The starting design is a 64-residue helical minibinder modelled against single-stranded DNA-binding protein. Its first two helices lie across the target's strands, with the loop after helix 2 at one edge of the site.

Target sequence: MIKLQVIGNLGRDCTVNNVNGRTVINFSVAHTERYRDSTTGEMKPRTTWVECAYWTDKTAIAPYLKKGSLVYAEGNPDTRTYQTQDGNNKTSLTLRIQNVQLLGSRNNAENAGDGNSTGNNDASMNTQTHSSSTDEGADDLPF

Starting binder: SDEEIRELGESYAEYYADQLAENGREALEEVKEFFRSEFEDVLDDEEFDTFWSVFMDALDALLS

This is the structural model for those sequences.
Amino acid sequence: MIKLQVIGNLGRDCTVNNVNGRTVINFSVAHTERYRDSTTGEMKPRTTWVECAYWTDKTAIAPYLKKGSLVYAEGNPDTRTYQTQDGNNKTSLTLRIQNVQLLGSRNNAENAGDGNSTGNNDASMNTQTHSSSTDEGADDLPF
Amino acid sequence: SDEEIRELGESYAEYYADQLAENGREALEEVKEFFRSEFEDVLDDEEFDTFWSVFMDALDALLS
Repeated sequence: MIKLQVIGNLGRDCTVNNVNGRTVINFSVAHTERYRDSTTGEMKPRTTWVECAYWTDKTAIAPYLKKGSLVYAEGNPDTRTYQTQDGNNKTSLTLRIQNVQLLGSRNNAENAGDGNSTGNNDASMNTQTHSSSTDEGADDLPF
Repeated sequence: SDEEIRELGESYAEYYADQLAENGREALEEVKEFFRSEFEDVLDDEEFDTFWSVFMDALDALLS
């Protein structure tokens, strides 16, 4: 088994198509790392593009897969090597999605059920807030 | 379903147009191999060739 996991931002809005009775959502994810160039000592970005295909009949997520959306995506990777007209070899990384999640906020994966929300609801969540005046890890520490 | 394949090619051309305008047409071979892999079990060879032809025509129109 080979599984790839990527966290990154969409480079453009997704596209949704029907292909001979099957529905597919396509999007590309950019993961950017910084590295130090050994020659110049400069910190340089390195971006890895992952071309994703999500074959699913459940397209409710598609309106949320927009340019700049932060996502977690996982699935089966594949690599393609092709030769450009210049004679150079290039490799592409593709991902057939098994799972994709929006990471726009910490509550983004919250259930559609009742008040399972956190941070916005004092009824149950802020029990830690009452523990001590200095142990509040949240941004709104009183004091 | 030539009509369905044509719609498919046009939709993906719109999706890829901005990326290919920035990166030049050198990325087209990567995109073609991606589609060949993804559609291998969904489109036969004739359908894929039609799809790709429509995609290229639509892409050229968008980038012109």

On helix 1, L8, S11, Y12 and Y15 meet the target around T15, N17 and N26. On helix 2, E30, F34, E38 and F39 face a surface that includes target Y82, T94, R96 and W55. Every structure and binding outcome here is a prediction, with no affinity measurement behind it.

Each mutant is made from, and compared with, the template, meaning the best design so far. Mutations always refer to the binder.

## Mutant 1

What does E30D + L43H do to the starting design?

It is predicted to weaken binding sharply. In the template, E30 hydrogen-bonds to target Y82 and touches S92, while loop residue L43 rests on target V19. The mutant cannot be placed reliably. Aspartate's shorter reach or histidine's polarity could be responsible.

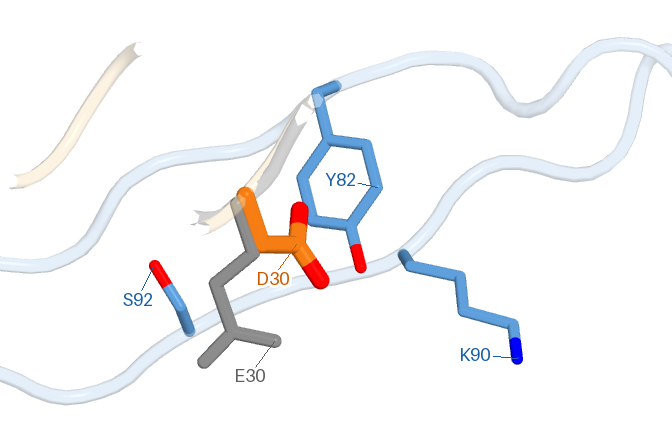
E30D is overlaid on the earlier pose near target Y82, K90 and S92, with the old side chain gray, the new one orange and the target blue. Each close-up shows one of several predicted models, with close polar atoms joined by dashes; some don't hold up in repeat predictions, and the text doesn't count them.

## Mutant 2

How does E38H + F39M fare on helix 2?

It underperforms badly in silico. E38 normally forms a salt bridge with target R96 and a hydrogen bond with W55, and F39 lies against target V19 and W55. No dependable pose emerges, plausibly because the pair removes both a negative charge and an aromatic ring.

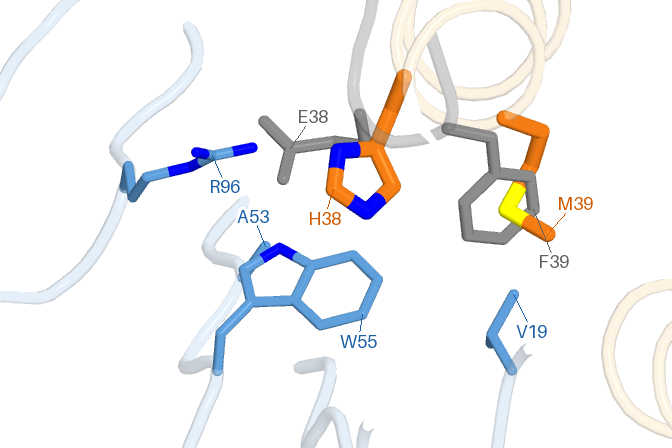
E38H + F39M is overlaid on the earlier pose beside target V19, A53, W55 and R96.

## Mutant 3

What follows from Y15H + E26L?

Predicted binding weakens, and the placement becomes uncertain. Y15, on helix 1, spans target R12, C14, T15, N26 and F27, a patch that the smaller histidine may cover poorly. Leucine removes E26's negative charge from near target D86, but any benefit fails to carry the pair.

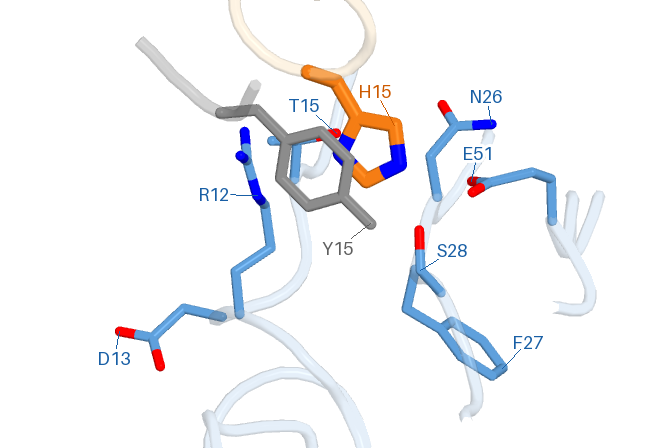
Y15H is shown with target R12, T15, N26, F27 and their neighbors.

## Mutant 4

Where does Y12W + E38R leave the design?

It falls far behind in silico, with no trustworthy pose. Tryptophan lacks the hydroxyl of Y12, a helix 1 residue that hydrogen-bonds to target N26. Arginine turns E38's partnership with target R96 into a likely repulsion. Either could explain the loss.

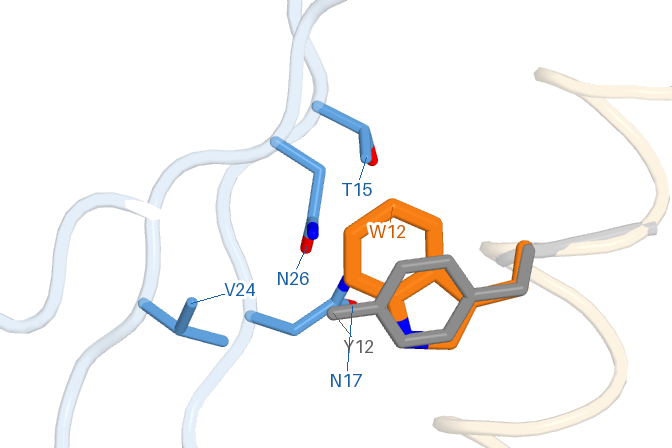
Y12W is overlaid on the earlier pose among target T15, N17, V24 and N26.

## Mutant 5

What is the effect of E4M + E33D?

The pair is predicted to strengthen binding and becomes the template. Early in helix 1, E4 has no lasting contact, whereas M4 reaches target N20. On helix 2, E33 only grazes target R80, but D33 forms a salt bridge with it, perhaps because the shorter acid sits better. Either gain could offset the packing lost between binder Y12 and target T15, and between binder E30 and target S92.

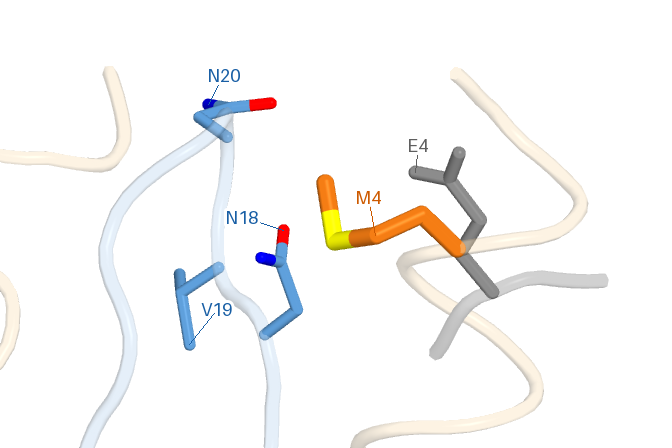
E4M appears beside target N18, V19 and N20.

## Mutant 6

How does A27G + E30F compare?

It outperforms the template in silico and replaces it. On helix 2, E30 touches target R80, while F30 nestles among target E51, R80, Y82, S92, T94 and the C-terminal F143. Glycine gives up A27's contact with target Y82, possibly making room. Binder Y16 also gains contact with target F143. The ring's broad packing is the likeliest explanation, though it is not tested alone.

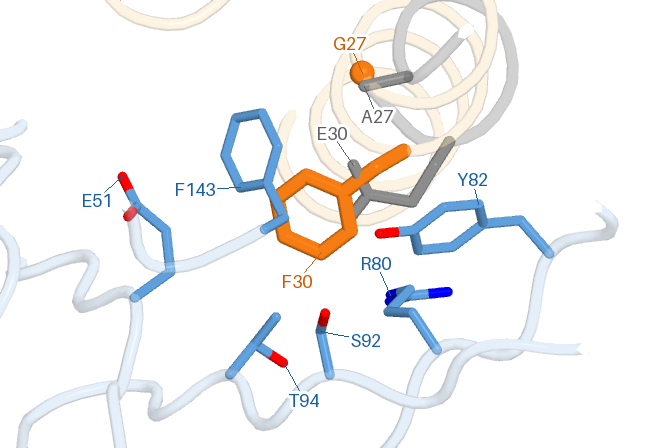
A27G + E30F is shown with target E51, R80, Y82, S92, T94 and F143, the old binder overlaid on the new pose.

## Mutant 7

What happens with Y16W + N23E on helix 1?

Predicted binding is about unchanged, so the template stays. Y16 hydrogen-bonds to target E51 and touches F143; W16 instead leans on target R12 and E51. E23 loses N23's hydrogen bond to the target F143 backbone. The new packing may compensate for a looser hold on the target's tail.

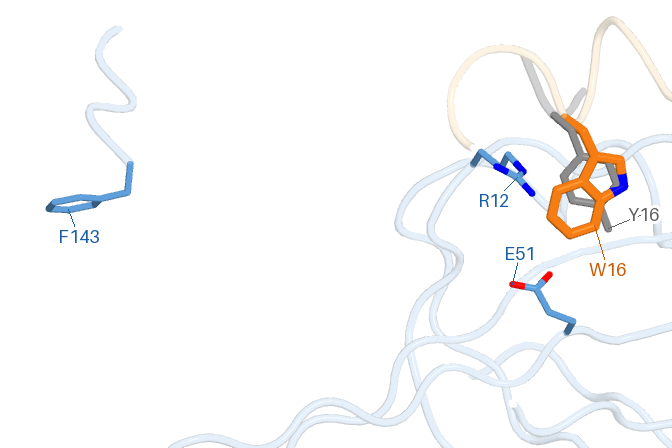
Y16W is drawn with target R12, E51 and F143.

## Mutant 8

And what about Y16W + D45P?

This mutant ties in silico and is not kept. W16 again rests on target R12 and E51, while position 45, in helix 3, has no stable contact as either residue. Binder Y15 gains hydrogen bonds to target F27 and E51, perhaps balancing the hold on target F143 that binder N23 and V31 lose.

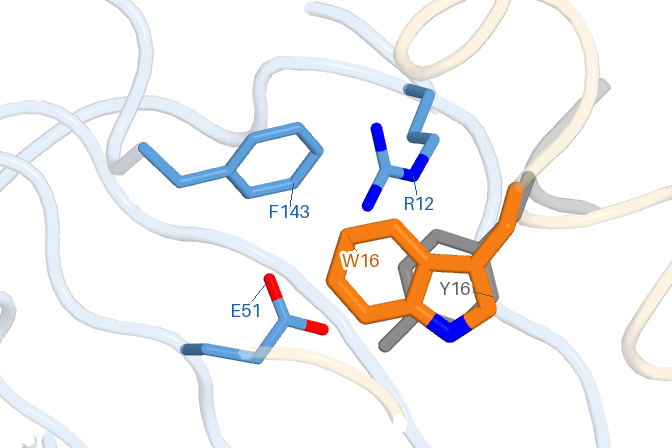
Target R12, E51 and F143 surround Y16W.

## Mutant 9

What comes of E22M + L43S?

Binding is predicted to weaken greatly. On helix 1, E22 lies against target L141, but M22 finds no lasting partner. S43 gives up L43's packing on target V19 and merely brushes N20, and binder D33 loses its salt bridge. Both polar replacements of L43 occur in poor mutants, suggesting a need for a nonpolar side chain.

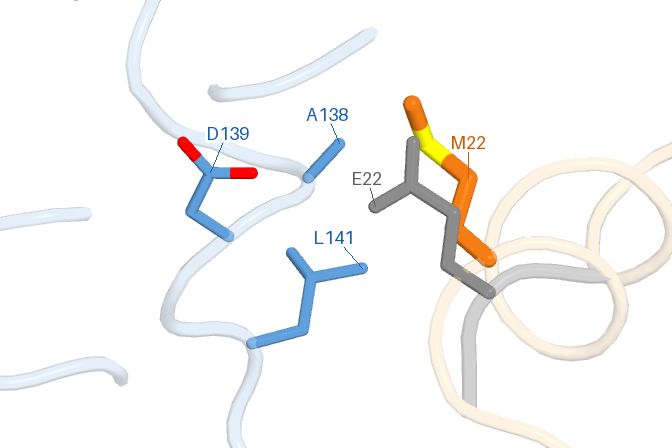
E22M is shown near target A138, D139 and L141.

## Mutant 10

How does S11N + Y16W perform?

It makes little difference to predicted binding, and the template stands. S11 hydrogen-bonds to target T15 and N17, and N11 keeps the bond to N17. W16 packs against target E51 without tyrosine's hydrogen bond. Both positions appear to tolerate these related side chains.

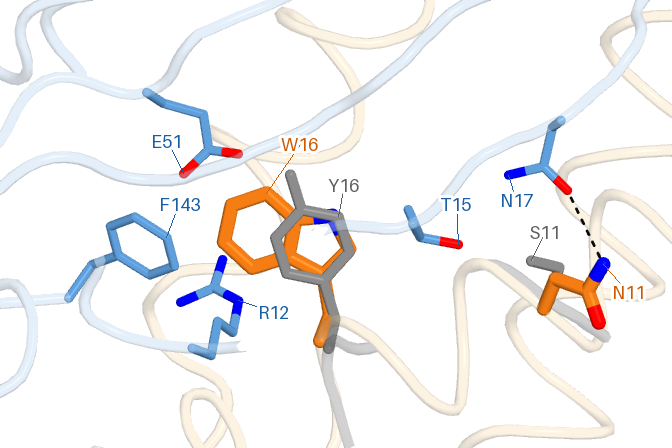
S11N + Y16W is shown with target R12, T15, N17, E51 and F143.

## Mutant 11

What does Q19K + E26G bring?

It underperforms in silico. Q19, on helix 1, lies along target L141, P142 and F143. K19 keeps only F143 of these and meets target R12, another positive charge. G26 sheds most of E26's packing on target Y82 and T84, and binder N23 loses its bond to the tail. A poorer grip on that tail may contribute.

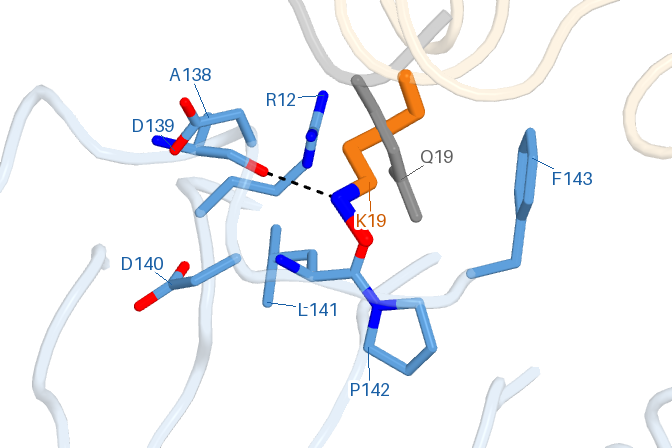
Q19K is drawn with target R12 and residues A138 through F143.

## Mutant 12

What is the result of Q19W + R25T?

The model predicts weaker binding. W19 leaves the target's tail for R12, and binder Y16, N23 and F30 all lose touch with target F143. In the loop, T25 trades R25's packing on target Q85 for a hydrogen bond. Both replacements of Q19 thus coincide with less tail contact, suggesting that glutamine fits best.

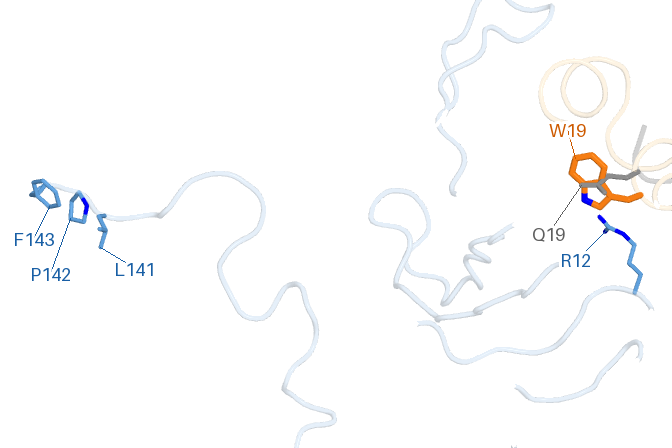
Q19W appears with target R12, L141, P142 and F143.

## Mutant 13

How does the design respond to Y15M + F39W?

It underperforms by a wide margin in silico. M15 retains only target N26 from Y15's broad patch and loses the backbone hydrogen bond to target R12. W39 keeps F39's contact with target W55 and adds V19. The shrunken patch is a plausible cause, although the larger ring at 39 may also fit poorly.

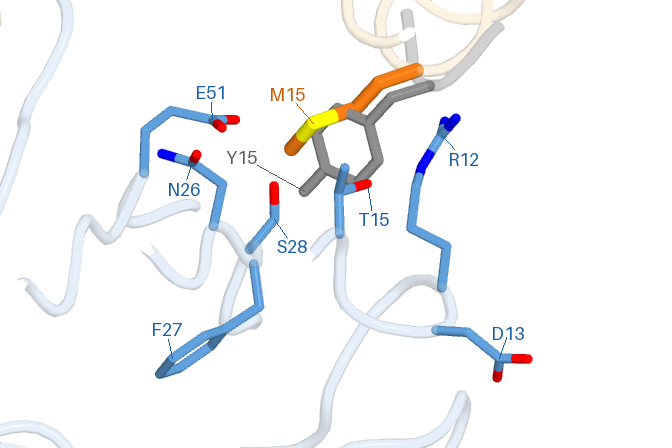
Y15M is shown among target R12, T15, N26, F27 and nearby residues.

## Mutant 14

What does S11R + F39Y change?

A large drop in binding is predicted. R11 keeps S11's hydrogen bond to target N17 and swaps T15 for the target V16 backbone. Y39 touches target V19 as well as W55. These local contacts do not explain the drop, though farther away binder D33 loses its salt bridge and binder Q19 slips off target P142.

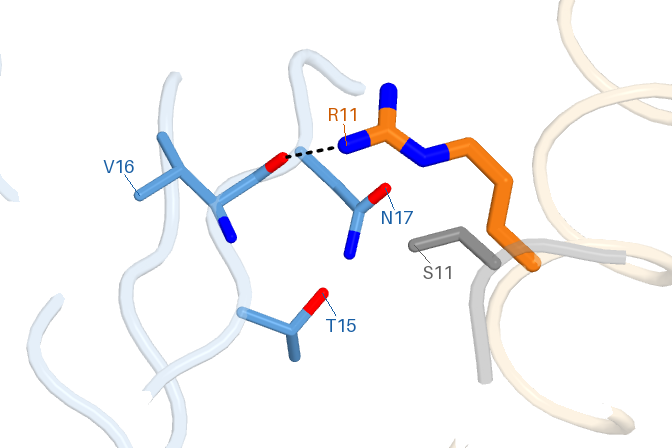
S11R is drawn beside target T15, V16 and N17.

## Mutant 15

How does N23L + E26R turn out?

It does far worse in silico, and its position on the target is unresolved. Leucine's side chain cannot reproduce N23's hydrogen bond to target F143, and arginine reverses the charge where E26 meets target Y82 and T84. Since N23E is tolerated in mutant 7, losing that bond is probably not the whole explanation.

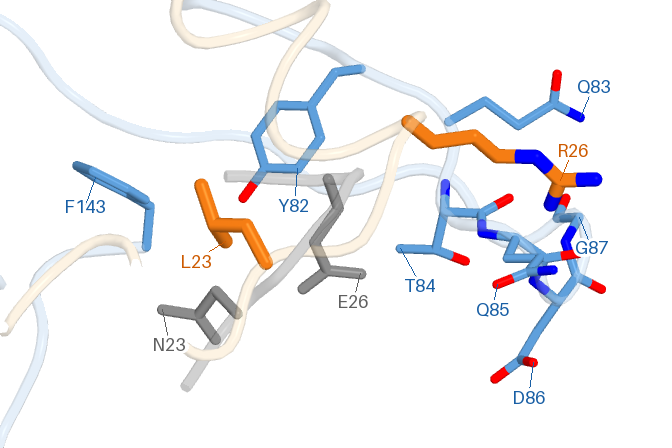
N23L + E26R is overlaid on the earlier pose near target Y82 through G87 and F143.

## Mutant 16

What happens with E26G + F35L on helix 2?

This pair is predicted to strengthen binding and becomes the template. G26 only skims target Y82, and neither F35 nor L35 holds a target contact. Binder Q19 gains a hydrogen bond to the target F143 backbone, while binder M4 leaves target N20. Contacts at the mutated sites do not explain the gain, which may reflect repacking within the binder. E26G also occurs in mutant 11, so its value may depend on its companion.

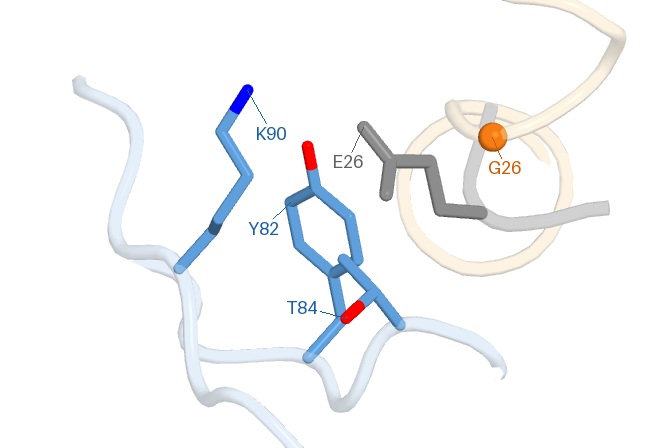
E26G is shown with target Y82, T84 and K90.

## The resulting design

Mutant 16 is the best overall, carrying E4M + E26G + A27G + E30F + E33D + F35L. It far outperforms the start in silico, with a confidently predicted interface.

Final binder: SDEMIRELGESYAEYYADQLAENGRGGLEFVKDFLRSEFEDVLDDEEFDTFWSVFMDALDALLS

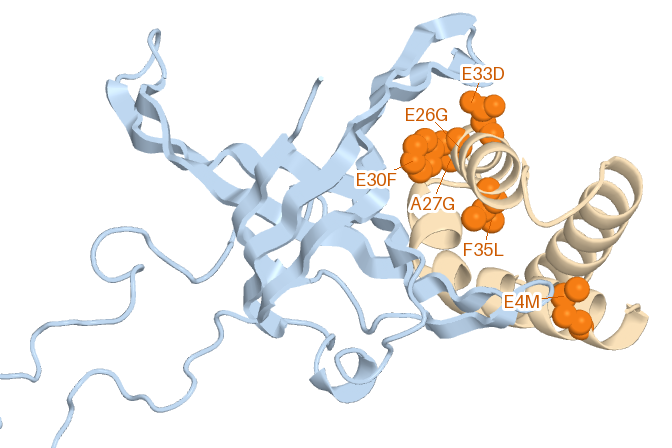
The final complex shows the target in pale blue, the binder in pale orange and the side chains that differ from the start as orange spheres.

## What the predictions favor

Because the mutations come in pairs, these preferences are inferences. On helix 1, the predictions favor nonpolar L8 against target N17 and V19, a small polar residue at 11, and tyrosines at 12 and 15 around target N26. Position 16 accepts tyrosine or tryptophan. Binder Q19, supported by E22 and N23, holds the target's tail.

On helix 2, they favor phenylalanine at 30 between the target's strands and F143, with F34 alongside. Acidic D33 and E38 complement target R80 and R96, and binder F39 covers target W55. In the following loop, nonpolar V42 and L43 cover target V19.

The changes to avoid are those seen only in mutants with weaker predicted binding: arginine at 11, lysine or tryptophan at 19, polar residues at 43, and the tested replacements of Y12, Y15, E38 and F39.